Substitutions in an antibody Fv against an Lrp/AsnC family regulator

The binder covers a mostly helical surface of an Lrp/AsnC family transcriptional regulator from Tateyamaria sp. One helix presents a leucine among charged side chains, and the patch continues across the following loop to nearby strands and a second helix. All structures and binding outcomes here are computed, not measured.

Target sequence, possibly one domain of the protein: MSTCVFIQIRCRPGTTYKVAEEITLREIHSELYSTSGAYDLLMKLYVPADQDVGKFINEHLLDIDGIERSMTTMTFKVF

Starting antibody Fv: VH: EVKLQESGGGLVQPGGSLKLSCATSGFSISEYLMYWVRQTPEKRLEWVAYITIYGARTYYPDTVKGRFTISRDNAKNTLYLQMSRLKSEDTAMYYCARYDLRTRESYWGQGTTVTVSS VL: DIVLTQSPSSLSASLGDTITITCHASQNIYFPLSWYQQKPGNIPKLLIYKASILHTGVPSRFSGSGSGTGFTLTISSLQPEDIATYYCQQTNKLMPTFGGGTKLEIK

In silico complex, binder last:
């Protein structure tokens, strides 16, 4: 069973598409969108049930050059 | 119509150099991830270089790092692979390819053969 | 680099059979393994990505499963056009690696 997680990502100016490309190459995401507002990207991903979500994100997302901050929204139930 | 045509392969001695070219048409190479992949006589597949859309960043596996250089000329719509200090294990059919990050479709050329033999 | 070990290296089966091909990763991969089909004289074509999702136009007799270090490709109801070499591929590191291939022959 996988945990569905949403992550909003704020990128340094001029780096958003570079960051999006790297996420895509790592194949981390289920869905990835550019967005307006306080964040630049919205990502949906599924973390394997046997993985620590925070550790997974740190190891596979947060080392990408260009990410300034992120906000993770955990999900609990699908209706 | 999308087309990719490799050229520049041939027979070369160990320690030698070759520069492969990939002439493309039907798309702009600046808008796609471009890469070189090789298939050895034993039918093993190996990615040997790629160049990203954004920032034109280049990546190589350890087997060729420091010996191969991928580059592109956007004005000529042409991808290159500069190979140096060639070894017998570099013998393969070399393909250039376009990868669409959204659809996961790859378009490969027909390949050019590189043989490294004394 | 992550080493992918395919088993078997070659396989002979009859039309209509169901066969499985395995791919073992030398370390845990969190995202997914792809499967490619290379028919004689052709370039490889994507069959399955993210371990189990069929690429557009791929027949439903192909299926994939697995996670972590163990992955399988299953082909049911083998057809003559399934004669090919099958490769697994991973992208968990920024440089993809391929398995050694599995040559499928139909007797």
């Amino acid at each position: 069973m996988s945990t569905c997680v949403f992550i909003q990502i704020r990128c340094r100016p001029g780096t958003t598409y570079k960051v999006a490309e790297e996420i895509t190459l790592r194949e981390i995401h289920s869905e990835l969108y550019s967005t307006s507002g306080a964040y630049d990207l919205l990502m949906k991903l599924y973390v394997p049930a046997d993985q620590d979500v925070g550790k997974f994100i740190n190891e596979h997302l947060l080392d990408i050059d260009g990410i300034e901050r992120s906000m993770t929204t955990m999900t609990f139930k699908v209706f | 119509e999308v087309k990719l045509q490799e050229s520049g392969g041939g027979l070369v001695q160990p320690g030698g150099s070759l520069k492969l070219s990939c002439a493309t048409s039907g798309f702009s190479i600046s808008e796609y991830l471009m890469y070189w992949v090789r298939q050895t006589p034993e039918k093993r597949l190996e990615w040997v270089a790629y160049i990203t859309i954004y920032g034109a960043r280049t990546y190589y596996p350890d087997t060729v790092k420091g010996r191969f250089t991928i580059s592109r000329d956007n004005a000529k719509n042409t991808l290159y692979l500069q190979m140096s200090r060639l070894k017998s294990e570099d013998t393969a059919m070399y393909y250039c390819a376009r990868y669409d990050l959204r659809t996961r479709e790859s378009y490969w050329g027909q390949g050019t053969t590189v043989t490294v033999s004394s | 680099d992550i080493v992918l070990t395919q088993s078997p290296s070659s396989l002979s089966a009859s039309l209509g059979d169901t066969i499985t091909i395995t791919c073992h990763a030398s370390q845990n991969i969190y995202f997914p393994l792809s499967w490619y089909q290379q028919k004689p004289g052709n370039i490889p074509k994507l069959l399955i990505y993210k371990a189990s999702i069929l690429h557009t136009g791929v027949p439903s007799r192909f299926s994939g499963s697995g996670s972590g270090t163990g992955f399988t490709l299953t082909i049911s109801s083998l057809q003559p056009e399934d004669i090919a070499t099958y490769y697994c591929q991973q992208t968990n590191k920024l440089m993809p690696t391929f398995g050694g291939g599995t040559k499928l022959e139909i007797k």

Binder residues carry the prefix H: for the heavy chain or L: for the light chain, and target residues have no prefix. Numbering is sequential along each chain and follows no antibody scheme.

In the starting model, CDR-H2 meets Tyr17, Lys18, Glu21 and Glu22, with H:Arg57 forming salt bridges to both glutamates. H:Leu33 and H:Leu101 rest against Leu25, while the light chain reaches from Glu22 and Arg26 across the loop to Gln51, Phe56 and His60. This design is the first running best.

Design 1. Compare the L:P32Q variant with the running best: which is predicted to bind the target more tightly?

Prediction: The running best, by a wide margin. L:Pro32 in CDR-L1 only grazes Glu27, yet with glutamine the model finds no reliable binding pose. So slight a contact does not explain the loss. Removing proline's backbone constraint may be costly in this sequence context.

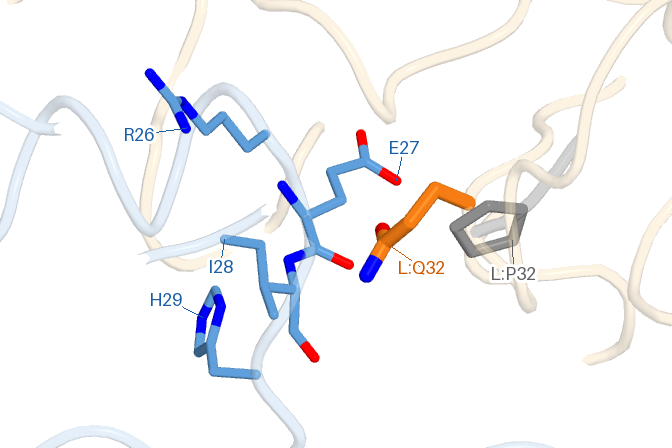
L:P32Q overlaid on the earlier design's pose, with the old side chain gray, the new one orange, and target residues Arg26, Glu27, Ile28 and His29 blue. The close-ups each come from a single predicted structure, whose polar contacts are dashed; the discussion ignores those that don't recur across predictions.

Design 2. Is the H:T52Y variant predicted to be worse at binding than the running best?

Prediction: Yes, worse. H:Thr52 in CDR-H2 lies against Glu21, and the tyrosine variant cannot be placed with confidence. Threonine's compact, branched shape may suit this spot beside the helix better than a long aromatic side chain does.

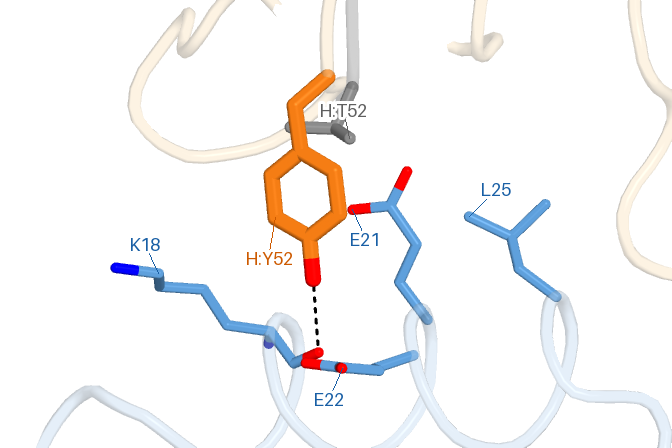
H:T52Y beside target residues Lys18, Glu21, Glu22 and Leu25.

Design 3. Does H:L101W enhance modelled binding to the target?

Prediction: No, binding is about the same, and leucine stays. H:Leu101 in CDR-H3 touches Glu21, Thr24 and Leu25, whereas tryptophan keeps only Thr24. The broad ring may make up for the lost contacts, or those contacts may contribute little.

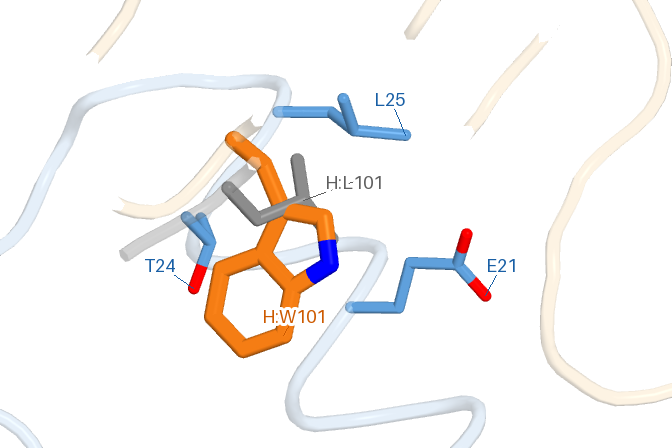
H:L101W with target residues Glu21, Thr24 and Leu25.

Design 4. Relative to the running best, would L:K50Y be expected to raise or lower binding?

Prediction: Lower it, most likely. L:Lys50 in CDR-L2 donates a hydrogen bond to the backbone of His29, and with tyrosine the pose becomes uncertain. A rigid, neutral ring probably cannot stand in for a flexible amine reaching into a loop that carries the acidic Glu27.

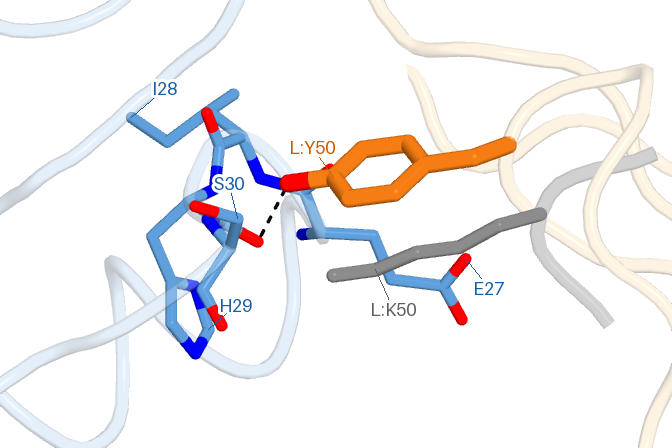
L:K50Y next to the target stretch from Glu27 to Ser30.

Design 5. Is it true, as a colleague thinks, that the L:N92R variant is predicted to bind more poorly than the running best, or does the model say otherwise?

Prediction: It binds far more poorly. L:Asn92 in CDR-L3 makes only glancing contact with His60, and the arginine variant has no dependable pose. A long, positive side chain might crowd this site or repel the nearby Arg26.

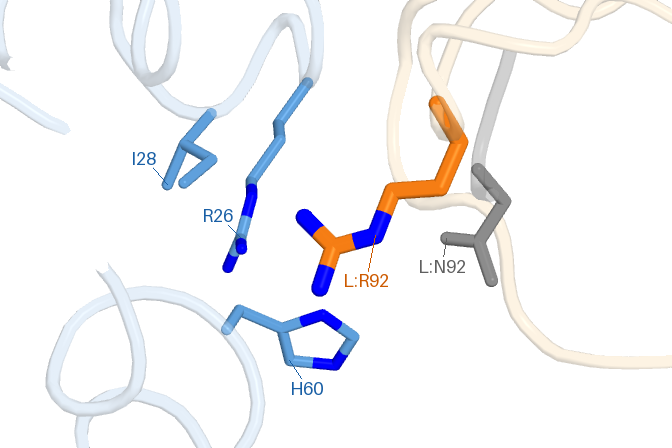
L:N92R superimposed on the earlier pose, with target residues Arg26, Ile28 and His60.

Design 6. Does H:I53F reduce the binder's predicted affinity for the target?

Prediction: Yes, affinity seems to decrease. H:Ile53 in CDR-H2 sits against Glu21 and hydrogen bonds to it through the main chain. Phenylalanine could in principle keep that bond, but the modelled complex is uncertain, so the ring may disturb the loop shape that presents it.

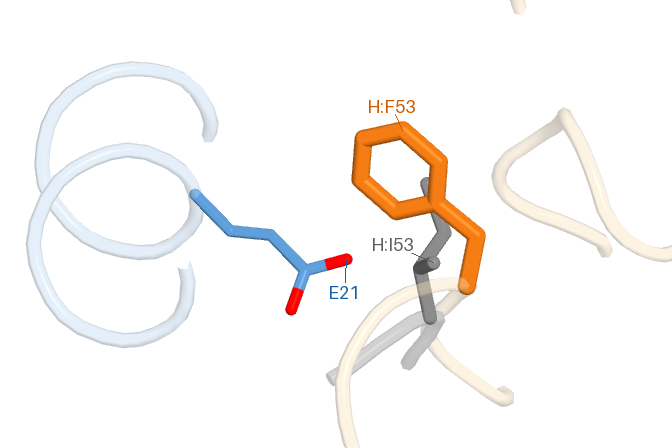
H:I53F beside target residue Glu21.

Design 7. Between the H:Y54M variant and the running best, which is expected to bind more tightly?

Prediction: The running best, by far. H:Tyr54 in CDR-H2 lies across Tyr17, Lys18 and Glu21, and its backbone also hydrogen bonds to Glu21. Methionine yields no trustworthy pose. Although hydrophobic, it lacks the flat ring that probably lets tyrosine cover these residues together.

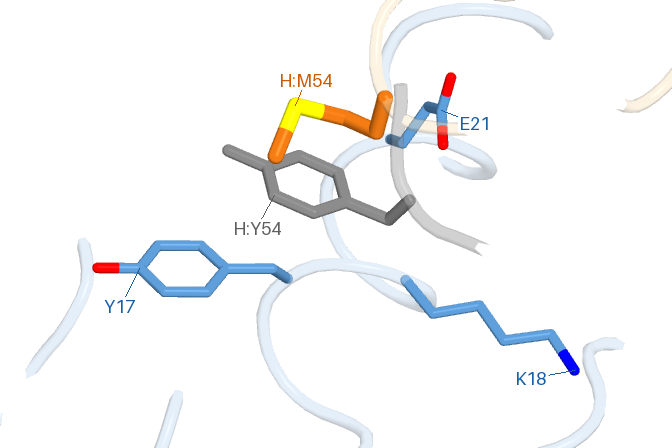
H:Y54M with target residues Tyr17, Lys18 and Glu21.

Design 8. Is modelled binding worse for the H:R104K variant than for the running best?

Prediction: No, they are comparable, and arginine stays. Either side chain at this CDR-H3 position just brushes Glu27, and both are positive, which may be why the exchange matters little. Elsewhere, L:Lys93 gains a hydrogen bond to the backbone of Glu59 without evident benefit.

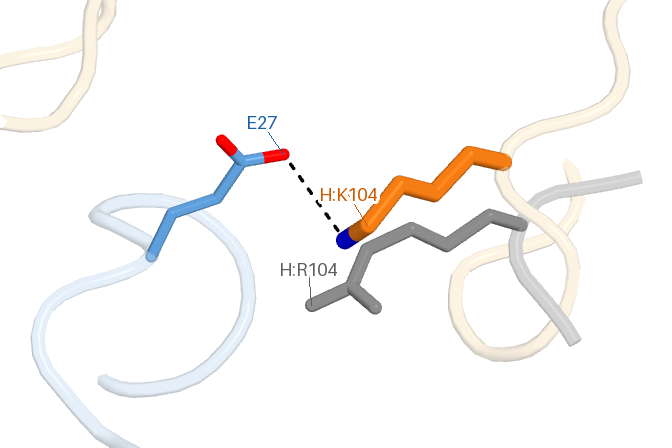
H:R104K near target residue Glu27.

Design 9. Does H:T52G strengthen predicted binding to the target?

Prediction: No, it greatly weakens binding. Glycine removes the side chain that meets Glu21, and no convincing complex emerges. It also allows more backbone freedom, which could loosen CDR-H2 just ahead of the two residues whose main chain holds that glutamate.

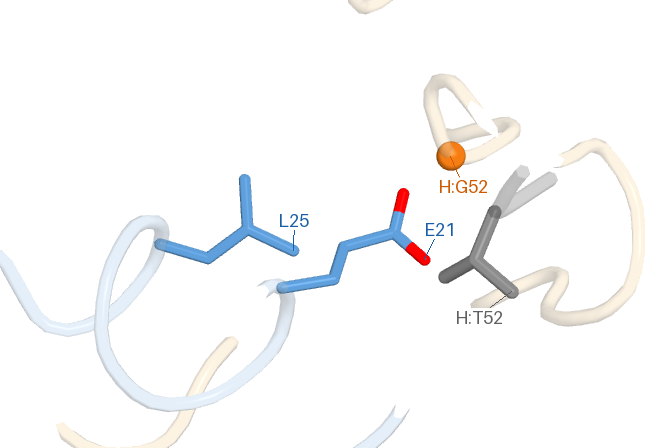
H:T52G with target residues Glu21 and Leu25.

Design 10. Would H:Y54K be expected to raise or lower binding relative to the running best?

Prediction: Lower it sharply, most likely. The ring that covers Tyr17, Lys18 and Glu21 is gone, and the model cannot settle on a pose. Lysine might seem a good partner for Glu21, but it would also sit near Lys18, and charge apparently cannot replace aromatic packing.

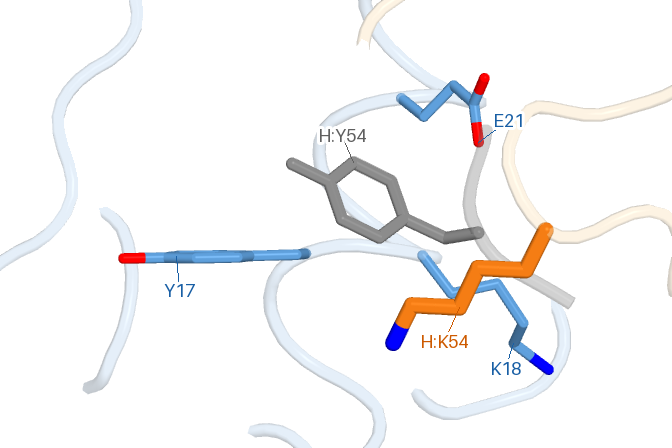
H:Y54K laid over the earlier pose, with target residues Tyr17, Lys18 and Glu21.

Design 11. A colleague expects the L:P32D variant to bind more poorly than the running best. Does the model agree or disagree?

Prediction: It agrees, and the loss is large. Proline's faint contact with Glu27 gives way to an unreliable pose. Aspartate would bring a negative charge close to that glutamate, possibly adding repulsion to any change in the shape of CDR-L1.

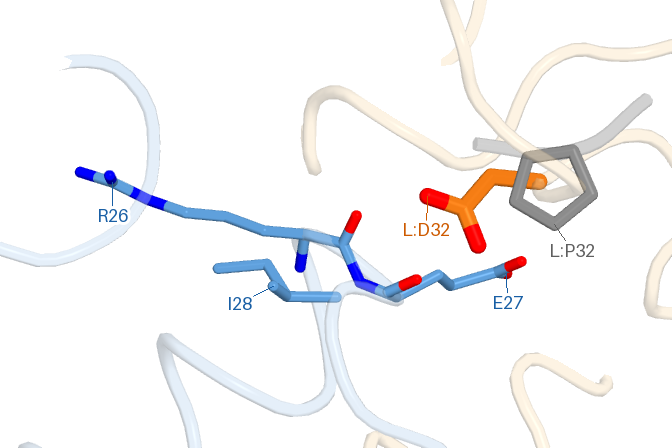
L:P32D overlaid on the earlier pose, with target residues Arg26, Glu27 and Ile28.

Design 12. Does H:L33R reduce computed affinity for the target?

Prediction: Yes, affinity seems to fall steeply. H:Leu33 in CDR-H1 makes a hydrophobic contact with Leu25, and the arginine variant cannot be confidently positioned. Pressing a charged group against leucine would probably strip away its water and offer little in return.

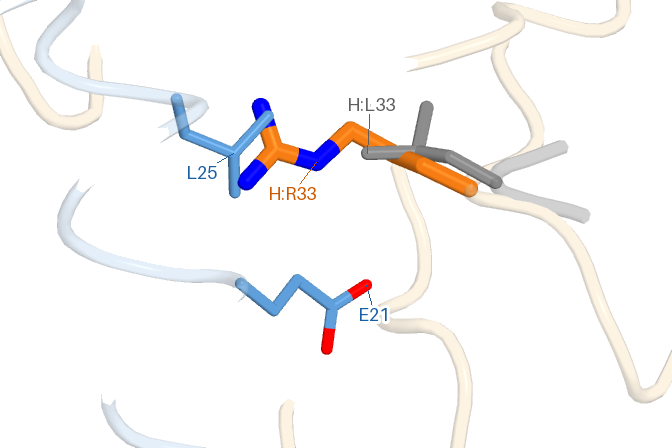
H:L33R superimposed on the earlier pose, with target residues Glu21 and Leu25.

Design 13. Compare the H:T52K variant with the running best: which binds more tightly in the model?

Prediction: The running best does, by a large margin. Threonine touches the acidic Glu21, yet a positive lysine here gives no reliable pose. With tyrosine, glycine and lysine all losing, the position appears to depend more on size and shape than on complementary charge.

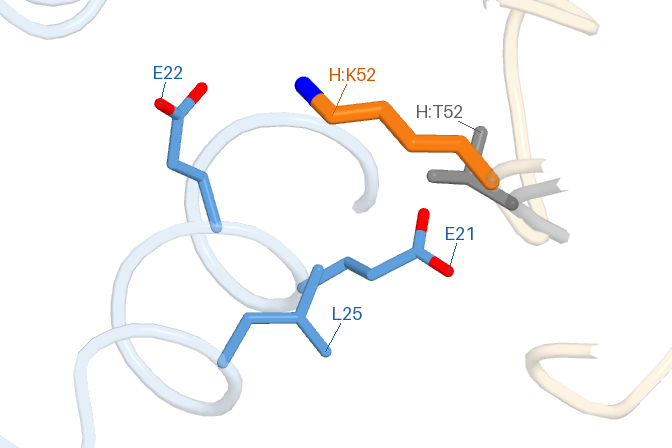
H:T52K laid over the earlier pose, with target residues Glu21, Glu22 and Leu25.

Design 14. Is the H:Y54L variant expected to bind worse than the running best?

Prediction: Yes, worse, though less severely than with methionine or lysine. The pose is too uncertain to tell whether leucine keeps any contact with Tyr17, Lys18 or Glu21. Together, these substitutions suggest that tyrosine supplies more than hydrophobic bulk, though they do not separate its ring from its hydroxyl.

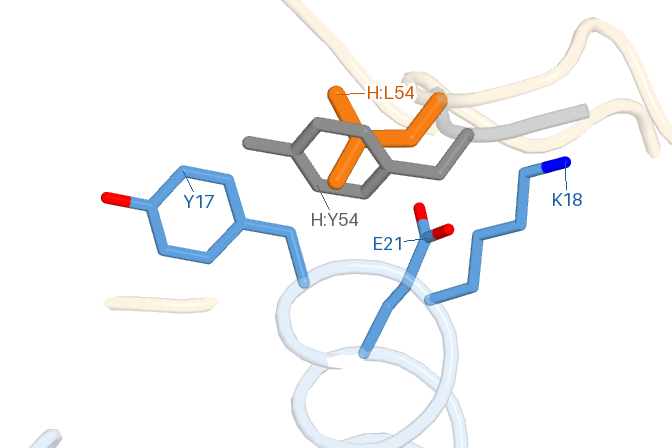
H:Y54L beside target residues Tyr17, Lys18 and Glu21.

Design 15. Does L:L94P enhance predicted binding to the target?

Prediction: Yes, greatly, and this variant becomes the running best. L:Leu94 in CDR-L3 touches Glu22 and Arg26, while proline keeps only Arg26. The gains appear elsewhere: L:Thr91 settles against Arg26, H:Arg104 closes on Glu27, and L:Asn28 hydrogen bonds to Gln51. Proline may hold CDR-L3 in a shape that seats both chains better.

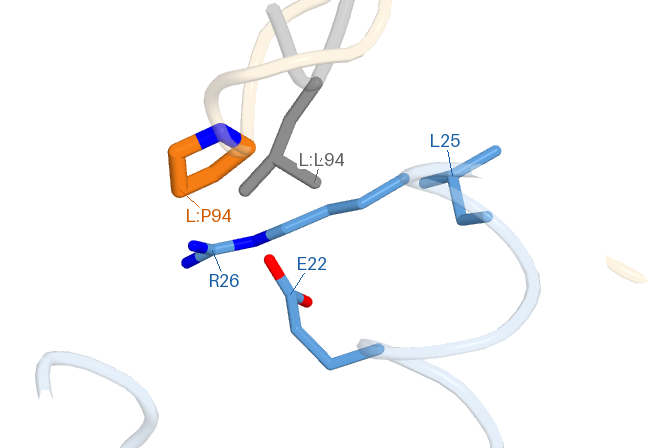
L:L94P with target residues Glu22, Leu25 and Arg26.

Design 16. Relative to the running best, which now carries L:L94P, would L:P32Q be expected to raise or lower binding?

Prediction: Raise it, most likely, and the substitution is kept. L:Pro32 only skims Arg26 and Glu27. Glutamine lies against His60, and its amide hydrogen bonds to both that residue and the backbone of Arg26. L:Lys50 also gains a salt bridge to Glu27, and the backbone of L:Asn92 gains a hydrogen bond to Arg26.

In exchange, L:Tyr30 loses a hydrogen bond to Glu59, and L:Lys93 loses its contact with His60 and a salt bridge to Asp63. The same substitution is strongly unfavorable in Design 1, so its predicted benefit depends on L:L94P, which perhaps brings glutamine within reach of its partners.

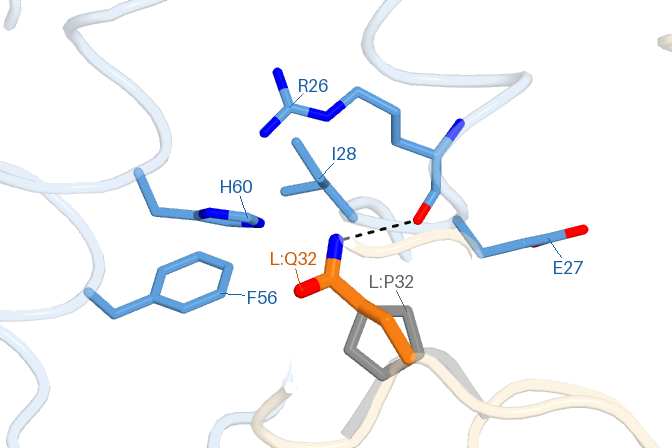
L:P32Q among target residues Arg26, Glu27, Ile28, Phe56 and His60.

The best design overall combines L:L94P and L:P32Q. It is predicted to bind far better than the starting Fv, and its interface is modelled with confidence.

Final sequence: VH: EVKLQESGGGLVQPGGSLKLSCATSGFSISEYLMYWVRQTPEKRLEWVAYITIYGARTYYPDTVKGRFTISRDNAKNTLYLQMSRLKSEDTAMYYCARYDLRTRESYWGQGTTVTVSS VL: DIVLTQSPSSLSASLGDTITITCHASQNIYFQLSWYQQKPGNIPKLLIYKASILHTGVPSRFSGSGSGTGFTLTISSLQPEDIATYYCQQTNKPMPTFGGGTKLEIK

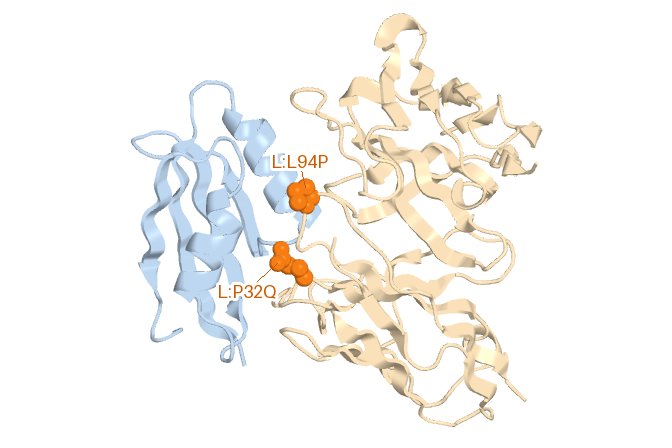
The whole final complex, with the target pale blue, the binder pale orange, and the side chains from L:P32Q and L:L94P as orange spheres.

On the first helix, the predictions favor keeping CDR-H2 intact around Glu21: a compact H:Thr52, a branched H:Ile53, and an aromatic H:Tyr54 that also covers Tyr17 and Lys18. Leu25 appears to prefer hydrophobic neighbors, supplied in the final model by H:Leu33, H:Tyr50, H:Tyr99 and H:Leu101. The last of these can become tryptophan with little effect.

Across the loop and second helix, the predictions favor L:Pro94 beside Arg26 and, with that proline present, L:Gln32 bridging the Arg26 backbone and His60. The positive L:Lys50 and H:Arg104 pair with Glu27, and the small, polar L:Thr91 and L:Asn92 hydrogen bond to Arg26. The rings of L:Tyr30 and L:Phe31 cover Phe56, although no substitution tests them.

The predictions disfavor arginine in place of H:Leu33 or L:Asn92, aspartate at L:32, aromatic rings at H:52, H:53 or L:50, glycine or lysine at H:52, and nonaromatic replacements for H:Tyr54. They also suggest retesting a rejected substitution once a neighboring loop has changed.